Editing a nanobody against an Actinomycetes ABM domain-containing protein

The target, an ABM domain-containing protein from Actinomycetes: MAVLIETEFQGVTAQQYDAVDQRAGTRSGRPVEGLICHTAMVTGAGLRVVDVWESPEAFQAYFTQRLEPLLKEQDFPDPSAPPSVSEVHYHYNRG

The starting nanobody: QVQLQESGGGLVQAGGSLRLSCAASGRTDSLFTMGWFRQAPGKEREFVAAVMVGIGKTYYADSVKGRFTISRDNAKNTVFLQMNSLKPEDTAVYYCAGIGTDARGSPDGSNRYWGKGTQVTVSS

In silico complex, binder last:
Amino acid sequence: MAVLIETEFQGVTAQQYDAVDQRAGTRSGRPVEGLICHTAMVTGAGLRVVDVWESPEAFQAYFTQRLEPLLKEQDFPDPSAPPSVSEVHYHYNRG
Amino acid sequence: QVQLQESGGGLVQAGGSLRLSCAASGRTDSLFTMGWFRQAPGKEREFVAAVMVGIGKTYYADSVKGRFTISRDNAKNTVFLQMNSLKPEDTAVYYCAGIGTDARGSPDGSNRYWGKGTQVTVSS
Repeated sequence: MAVLIETEFQGVTAQQYDAVDQRAGTRSGRPVEGLICHTAMVTGAGLRVVDVWESPEAFQAYFTQRLEPLLKEQDFPDPSAPPSVSEVHYHYNRG
Repeated sequence: QVQLQESGGGLVQAGGSLRLSCAASGRTDSLFTMGWFRQAPGKEREFVAAVMVGIGKTYYADSVKGRFTISRDNAKNTVFLQMNSLKPEDTAVYYCAGIGTDARGSPDGSNRYWGKGTQVTVSS
């Protein structure tokens, strides 16, 4: 079951996001298994990430195996709320 | 179709400790997170703590970090909130909450489930 997952990090900059994505994300040279769509926005409050995943388990595997260790290394602030999750009823992407 | 039942609330003096429990039943295999919210009289319900049930990642509101600990009994679909160094400002009804991966079977079509709440009162 595909899911949309949204995460917010207060006070995270575009440069911090880029460093993480280049090592663990879609720009790392390694596939991110189960990721359908990835969008990151930097606002005045910080970083907001909106993903569509093939399953919640795919997100959880990526988070534990690749993302979380790097976030700790880079001293990202802990989110003060869990990511939101929603079932995807319909997803379209032009390509 | 997911039912949440809180226990462990009560009256405690400032500086004291209390442990809340929340047991989940029904279609618990669909839960993505379990956690706690609280609501003081005249205030909006606010986030306290949560755990992502698949991987054990925990989250805390800033107002409770270092004082509260959320944990989970993997075998029983039960979460606990250990509340230490309690302050009068922690007085509230504490609600167990669950977030599911789908909205199937939810009465309001949402993916969020709530318990009935348990009162915590911290006297000065």

Residues are numbered sequentially along each chain, without an antibody numbering scheme. All structures and changes in binding described here are computed predictions, not measurements.

The site spans a helical face of the target (Pro56, Phe59, Gln60, Phe63, Thr64, Glu68), a proline-rich loop (Asp78 to Pro83) and a strand carrying Val85 and Glu87. The binder's Phe32 and Met52 reach between the helical face and the strand or loop, while its Ile55 and Lys57 lie on the helical face. Its Phe47, Ala50 and Tyr59 cover the loop, and its CDR3 approaches the strand. Each candidate is built from the best design so far and compared with it.

1. Leucine in place of Gly54 and methionine in place of Tyr59, both in CDR2, are together predicted to weaken binding greatly. Leu54 packs against the target's Gln60, which glycine only grazes. Met59 keeps the loop prolines but loses the target's Ala81, and the binder's Phe47 loses Ser80. Poorer coverage of the loop may be responsible, although the edits cannot be separated.

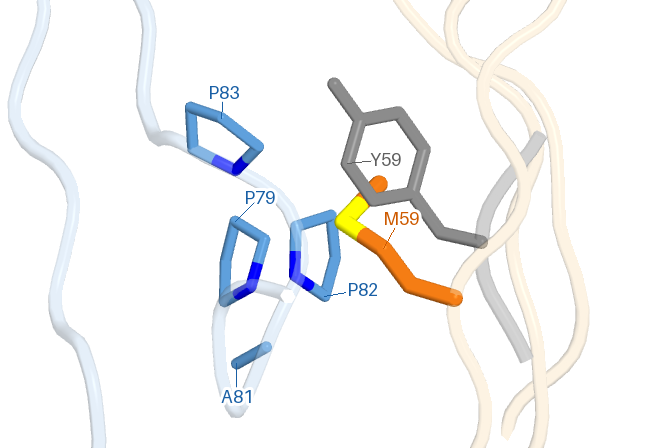
Methionine (new, orange) in place of Tyr59 (old, gray), beside target Pro79, Ala81, Pro82 and Pro83 (blue). Throughout, dashed lines are the polar contacts of just the one model drawn; the discussion ignores those that don't recur across predictions.

2. With leucine in place of Phe32 in CDR1 and phenylalanine in place of Lys57 in CDR2, the candidate is expected to be a much weaker binder. No reliable bound arrangement emerges. The pair removes both a ring that touches the target's Pro56, Phe59, Gln60 and Val85 and a salt bridge to its Glu68, so either edit could be costly.

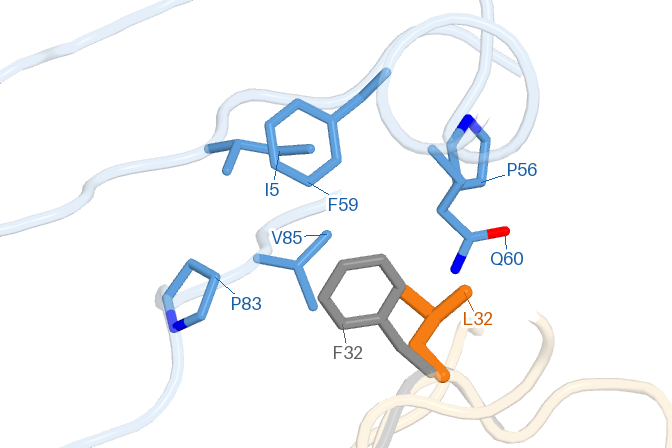
Leucine in place of Phe32, overlaid on the earlier pose near target Pro56, Phe59, Gln60 and Val85.

3. Tyrosine in place of Phe32 is predicted to weaken binding sharply, and the docking is uncertain. Tyrosine adds only a hydroxyl, which suggests that the largely nonpolar patch around the target's Phe59 and Val85 lacks room or a hydrogen-bond partner for it.

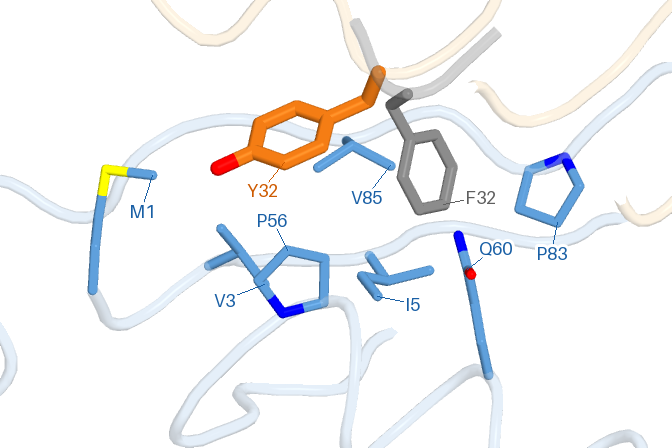
Tyrosine in place of Phe32, with target Ile5, Pro56, Gln60, Pro83 and Val85.

4. Histidine in place of Phe32 gives what is expected to be a far weaker binder, with no dependable pose. Histidine is also flat and aromatic, but it is smaller, and its polar nitrogens are probably costly to bury in that patch.

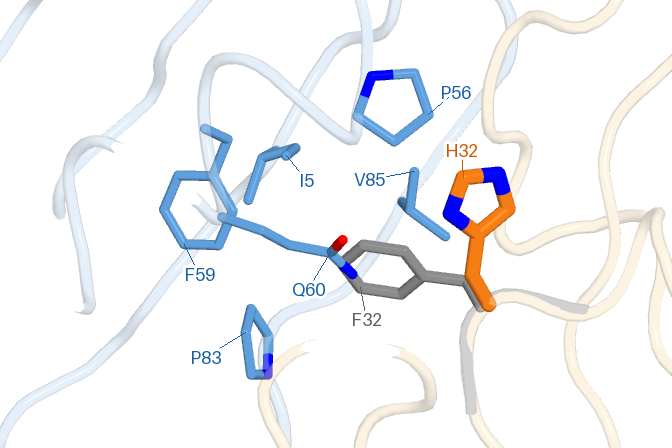
Histidine in place of Phe32, overlaid on the earlier pose near target Pro56, Phe59 and Val85.

5. Glutamate in place of Ile55 in CDR2, combined with lysine in place of Gly100 in CDR3, is predicted to weaken binding greatly. The complex cannot be modelled with confidence. Originally, Ile55 rests on the target's Gln60, Phe63 and Thr64, and Gly100 brushes its Val85. Either new charge could be unwelcome beside a hydrophobic side chain.

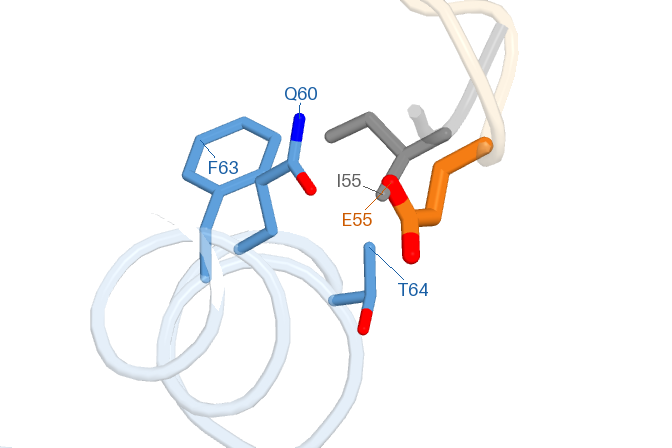
Glutamate in place of Ile55, with target Gln60, Phe63 and Thr64.

6. Arginine in place of Tyr59 is expected to make a much weaker binder, and its placement on the target is unresolved. The tyrosine lies against the target's Pro79, Ala81, Pro82 and Pro83. Aromatic rings stack well on prolines, and a flexible, charged side chain is probably a poor substitute.

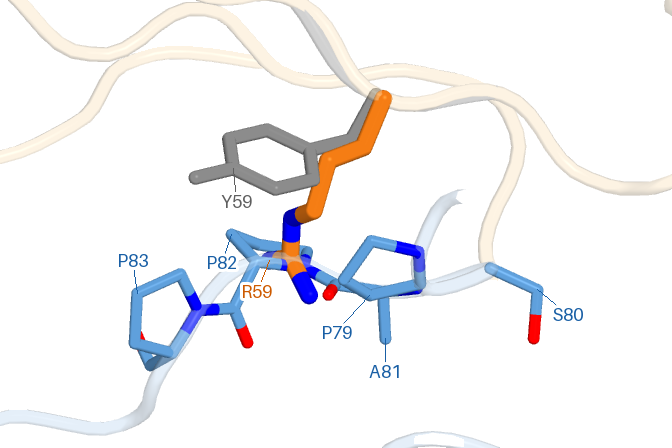
Arginine in place of Tyr59, overlaid on the earlier pose beside target Pro79 to Pro83.

7. Putting serine in place of Phe32 is predicted to weaken binding severely, leaving no trustworthy pose. A small polar side chain would presumably leave empty the space that the ring fills against the target's Phe59 and Val85.

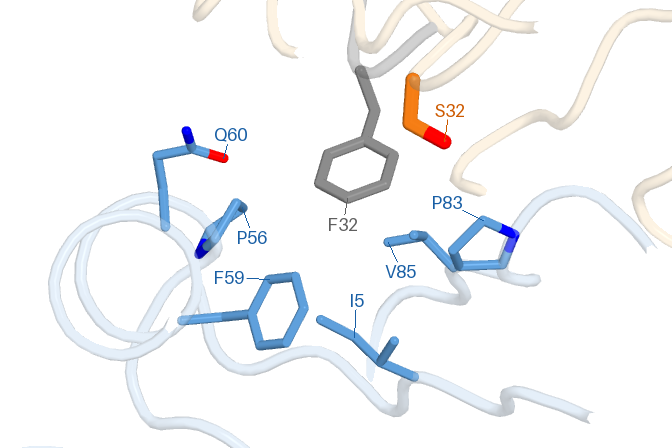
Serine in place of Phe32, with target Pro56, Phe59, Gln60 and Val85.

8. Serine in place of Thr101, in CDR3, leaves predicted binding about the same. Threonine packs against the target's Pro56, whereas serine only skims Val3, Pro56, Val85 and Glu87. The missing methyl group seems to matter little, and the starting design remains the best so far.

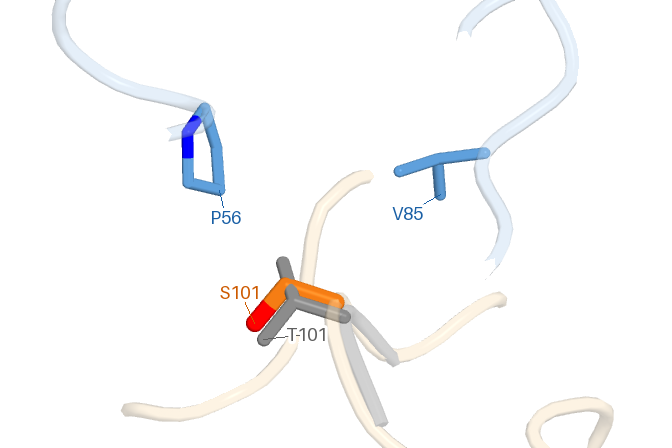
Serine in place of Thr101, near target Pro56 and Val85.

9. With phenylalanine in place of Ile55, the candidate is expected to be a far weaker binder and has no reliable pose. Both residues are hydrophobic, so the likelier difficulty is fitting a large ring against the target's Gln60, Phe63 and Thr64.

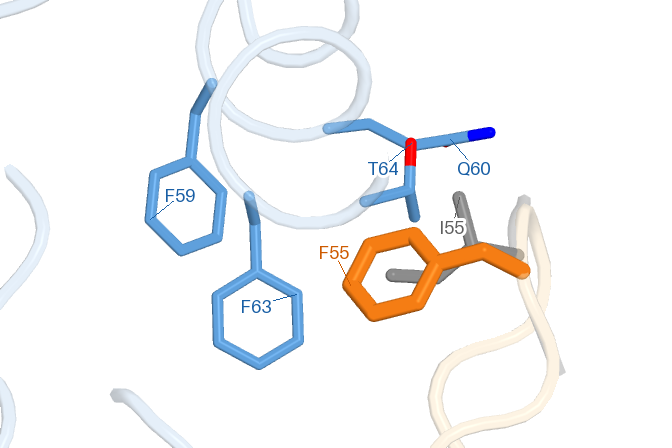
Phenylalanine in place of Ile55, with target Phe59, Gln60, Phe63 and Thr64.

10. Leucine in place of Gly100 is predicted to strengthen binding. Like glycine, it hardly reaches the target's Val85, but its neighbours gain contacts with the target's Glu87: a backbone-to-backbone hydrogen bond from Thr101 and a salt bridge from Arg104. The binder's Phe32 loses Gln60. Leucine may act indirectly, holding CDR3 in a useful shape. This becomes the best design so far.

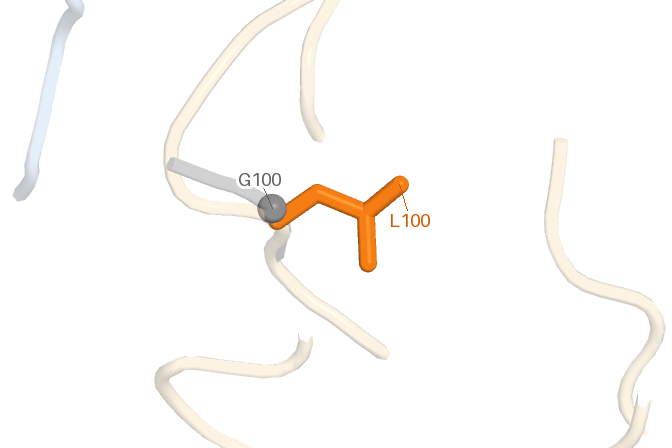
Leucine in place of Gly100, with no target residue close enough to be drawn.

11. Tyrosine in place of Ile55 is expected to give a weaker binder. It still touches the target's Gln60, Phe63 and Thr64, but the binder's Met52 comes away from the target's Phe59. As with phenylalanine here, a bulky ring may disturb the fit of CDR2.

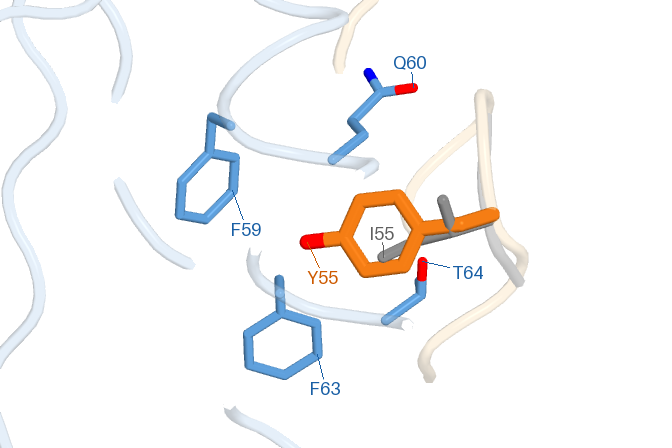
Tyrosine in place of Ile55, with target Phe59, Gln60, Phe63 and Thr64.

12. Threonine in place of Ile55 makes little difference to predicted binding and is not kept. Branched at the beta carbon like isoleucine, it maintains the same helical contacts. The binder's Lys57 loses its salt bridge to Glu68, and Thr101 loses its backbone bond to Glu87, so neither link appears essential.

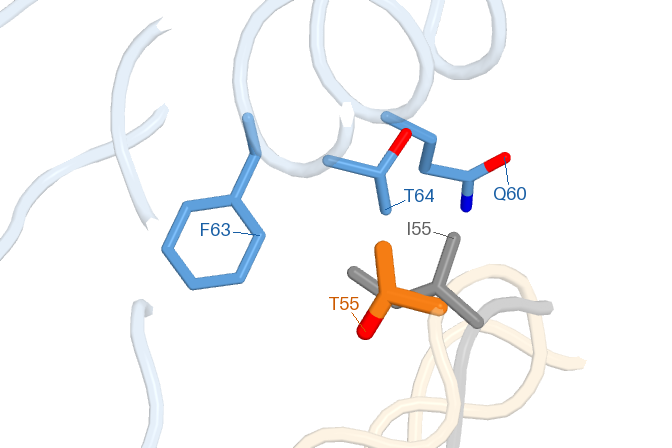
Threonine in place of Ile55, against target Gln60, Phe63 and Thr64.

13. Aspartate in place of Tyr59 is predicted to weaken binding greatly, and no convincing complex forms. A short, charged side chain is unlikely to cover the target's prolines as the ring does, and the target's nearby Asp78 might repel it.

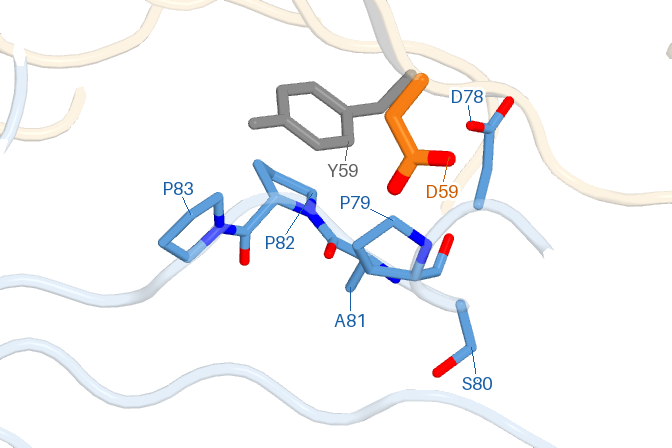
Aspartate in place of Tyr59, overlaid on the earlier pose beside target Asp78 to Pro83.

14. With valine in place of Ile55, binding is predicted to stay much as it is. Valine preserves the packing on the target's Gln60, Phe63 and Thr64, supporting the idea that a compact, branched side chain suffices. The best design so far retains isoleucine.

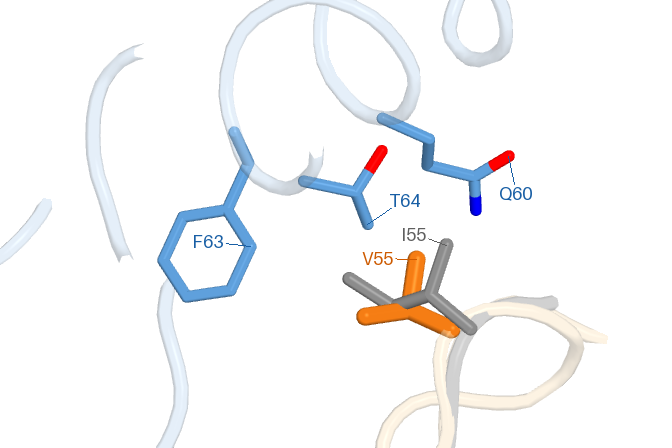
Valine in place of Ile55, against target Gln60, Phe63 and Thr64.

15. Tyrosine in place of Phe32, now alongside Leu100, is expected to make a much weaker binder. This time contacts can be read: the ring keeps the target's Pro56 and Val85 but trades Phe59 for Gln60, while the binder's Met52 loses Pro83. The hydroxyl appears to push the ring out of its hydrophobic seat.

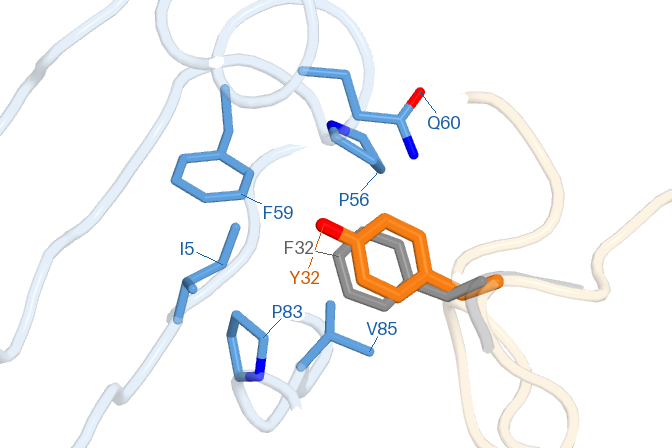
Tyrosine in place of Phe32, with target Pro56, Phe59, Gln60, Pro83 and Val85.

16. Proline in place of Ala50, in CDR2, is predicted to weaken binding sharply, with the pose left in doubt. Alanine sits against the target's Pro82. Proline could crowd that contact or, lacking a backbone NH, distort the binder's own strand.

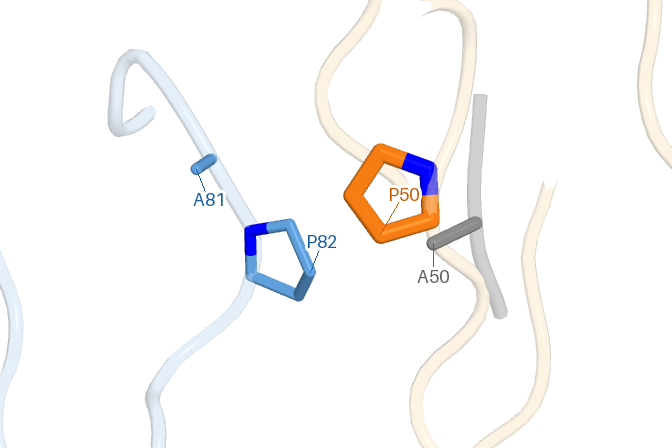
Proline in place of Ala50, overlaid on the earlier pose near target Ala81 and Pro82.

17. Glutamate in place of Ile99, in CDR3, is expected to make a stronger binder. Isoleucine scarcely meets the target's Val85, whereas glutamate packs against it and hydrogen-bonds to its backbone. The binder's Phe32 gains Pro83, though Thr33 loses Pro82 and Thr101 loses its backbone bond to Glu87. Giving the strand's backbone a polar partner plausibly outweighs these losses. Glu99 joins Leu100 in the best design so far.

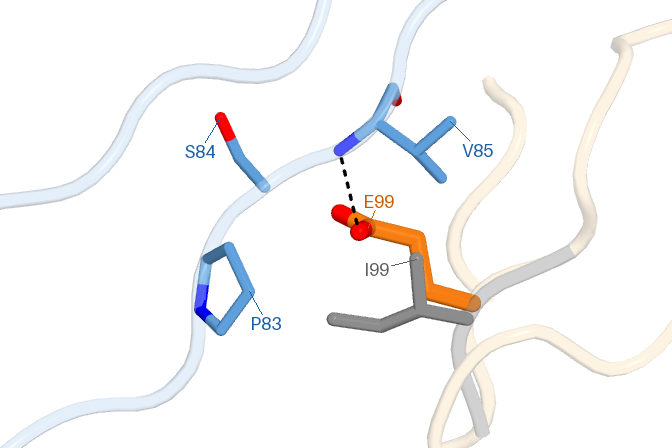
Glutamate in place of Ile99, with target Pro83, Ser84 and Val85.

18. Lysine in place of Gly54, together with threonine in place of Ala103 in CDR3, is predicted to strengthen binding. Lys54 packs against the target's Gln60, which glycine only grazes. Alanine has no steady contact, but Thr103 hydrogen-bonds to the target's Glu87 through both backbone and side chain. The binder's Phe32 loses Pro56, and Met52 loses Gln60. Either edit may supply the gain, and both are kept.

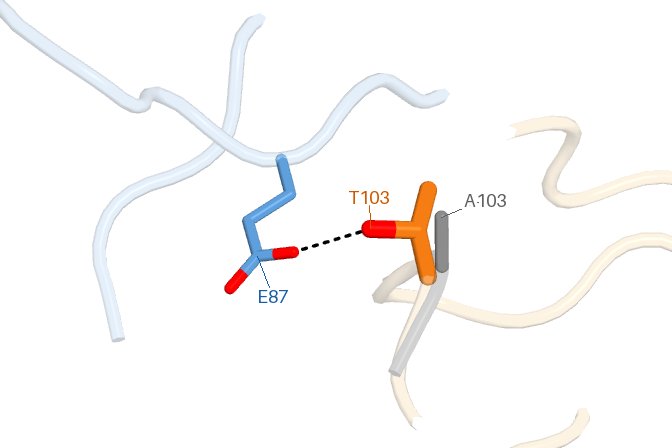
Threonine in place of Ala103, beside target Glu87.

The best design overall carries Lys54, Glu99, Leu100 and Thr103. It has a confidently modelled interface and is expected to be a far stronger binder than the starting nanobody.

Its sequence: QVQLQESGGGLVQAGGSLRLSCAASGRTDSLFTMGWFRQAPGKEREFVAAVMVKIGKTYYADSVKGRFTISRDNAKNTVFLQMNSLKPEDTAVYYCAGELTDTRGSPDGSNRYWGKGTQVTVSS

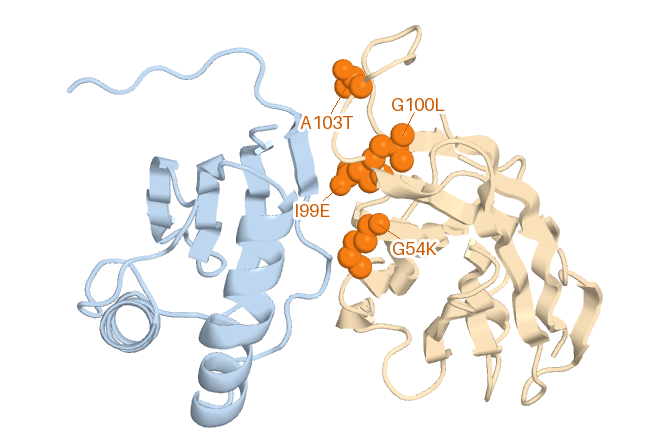
The final complex, with the target pale blue, the binder pale orange and the side chains that differ from the start as orange spheres.

The predictions favor a binder that covers this target's nonpolar patches closely and offers hydrogen bonds to its strand. Binder position 32 is best served by phenylalanine, finally seated against the target's Ile5, Phe59, Pro83 and Val85. Position 59 favors tyrosine on the proline-rich loop, supported by Phe47, Ala50 and Met52. Position 55 suits a compact, beta-branched residue against the target's Gln60, Phe63 and Thr64, while the neighbouring Lys57 pairs with the target's Glu68 and Asp78.

In CDR3, the predictions favor glutamate at 99, which joins Asn111 in bonding to the target's Val85 backbone, and leucine at 100, probably for loop shape. Thr103 at the target's Glu87 and Lys54 at its Gln60 are supported only as a pair. The binder substitutions to avoid are polar or smaller residues at 32, including even tyrosine, charged residues at 59, aromatic rings at 55 and proline at 50.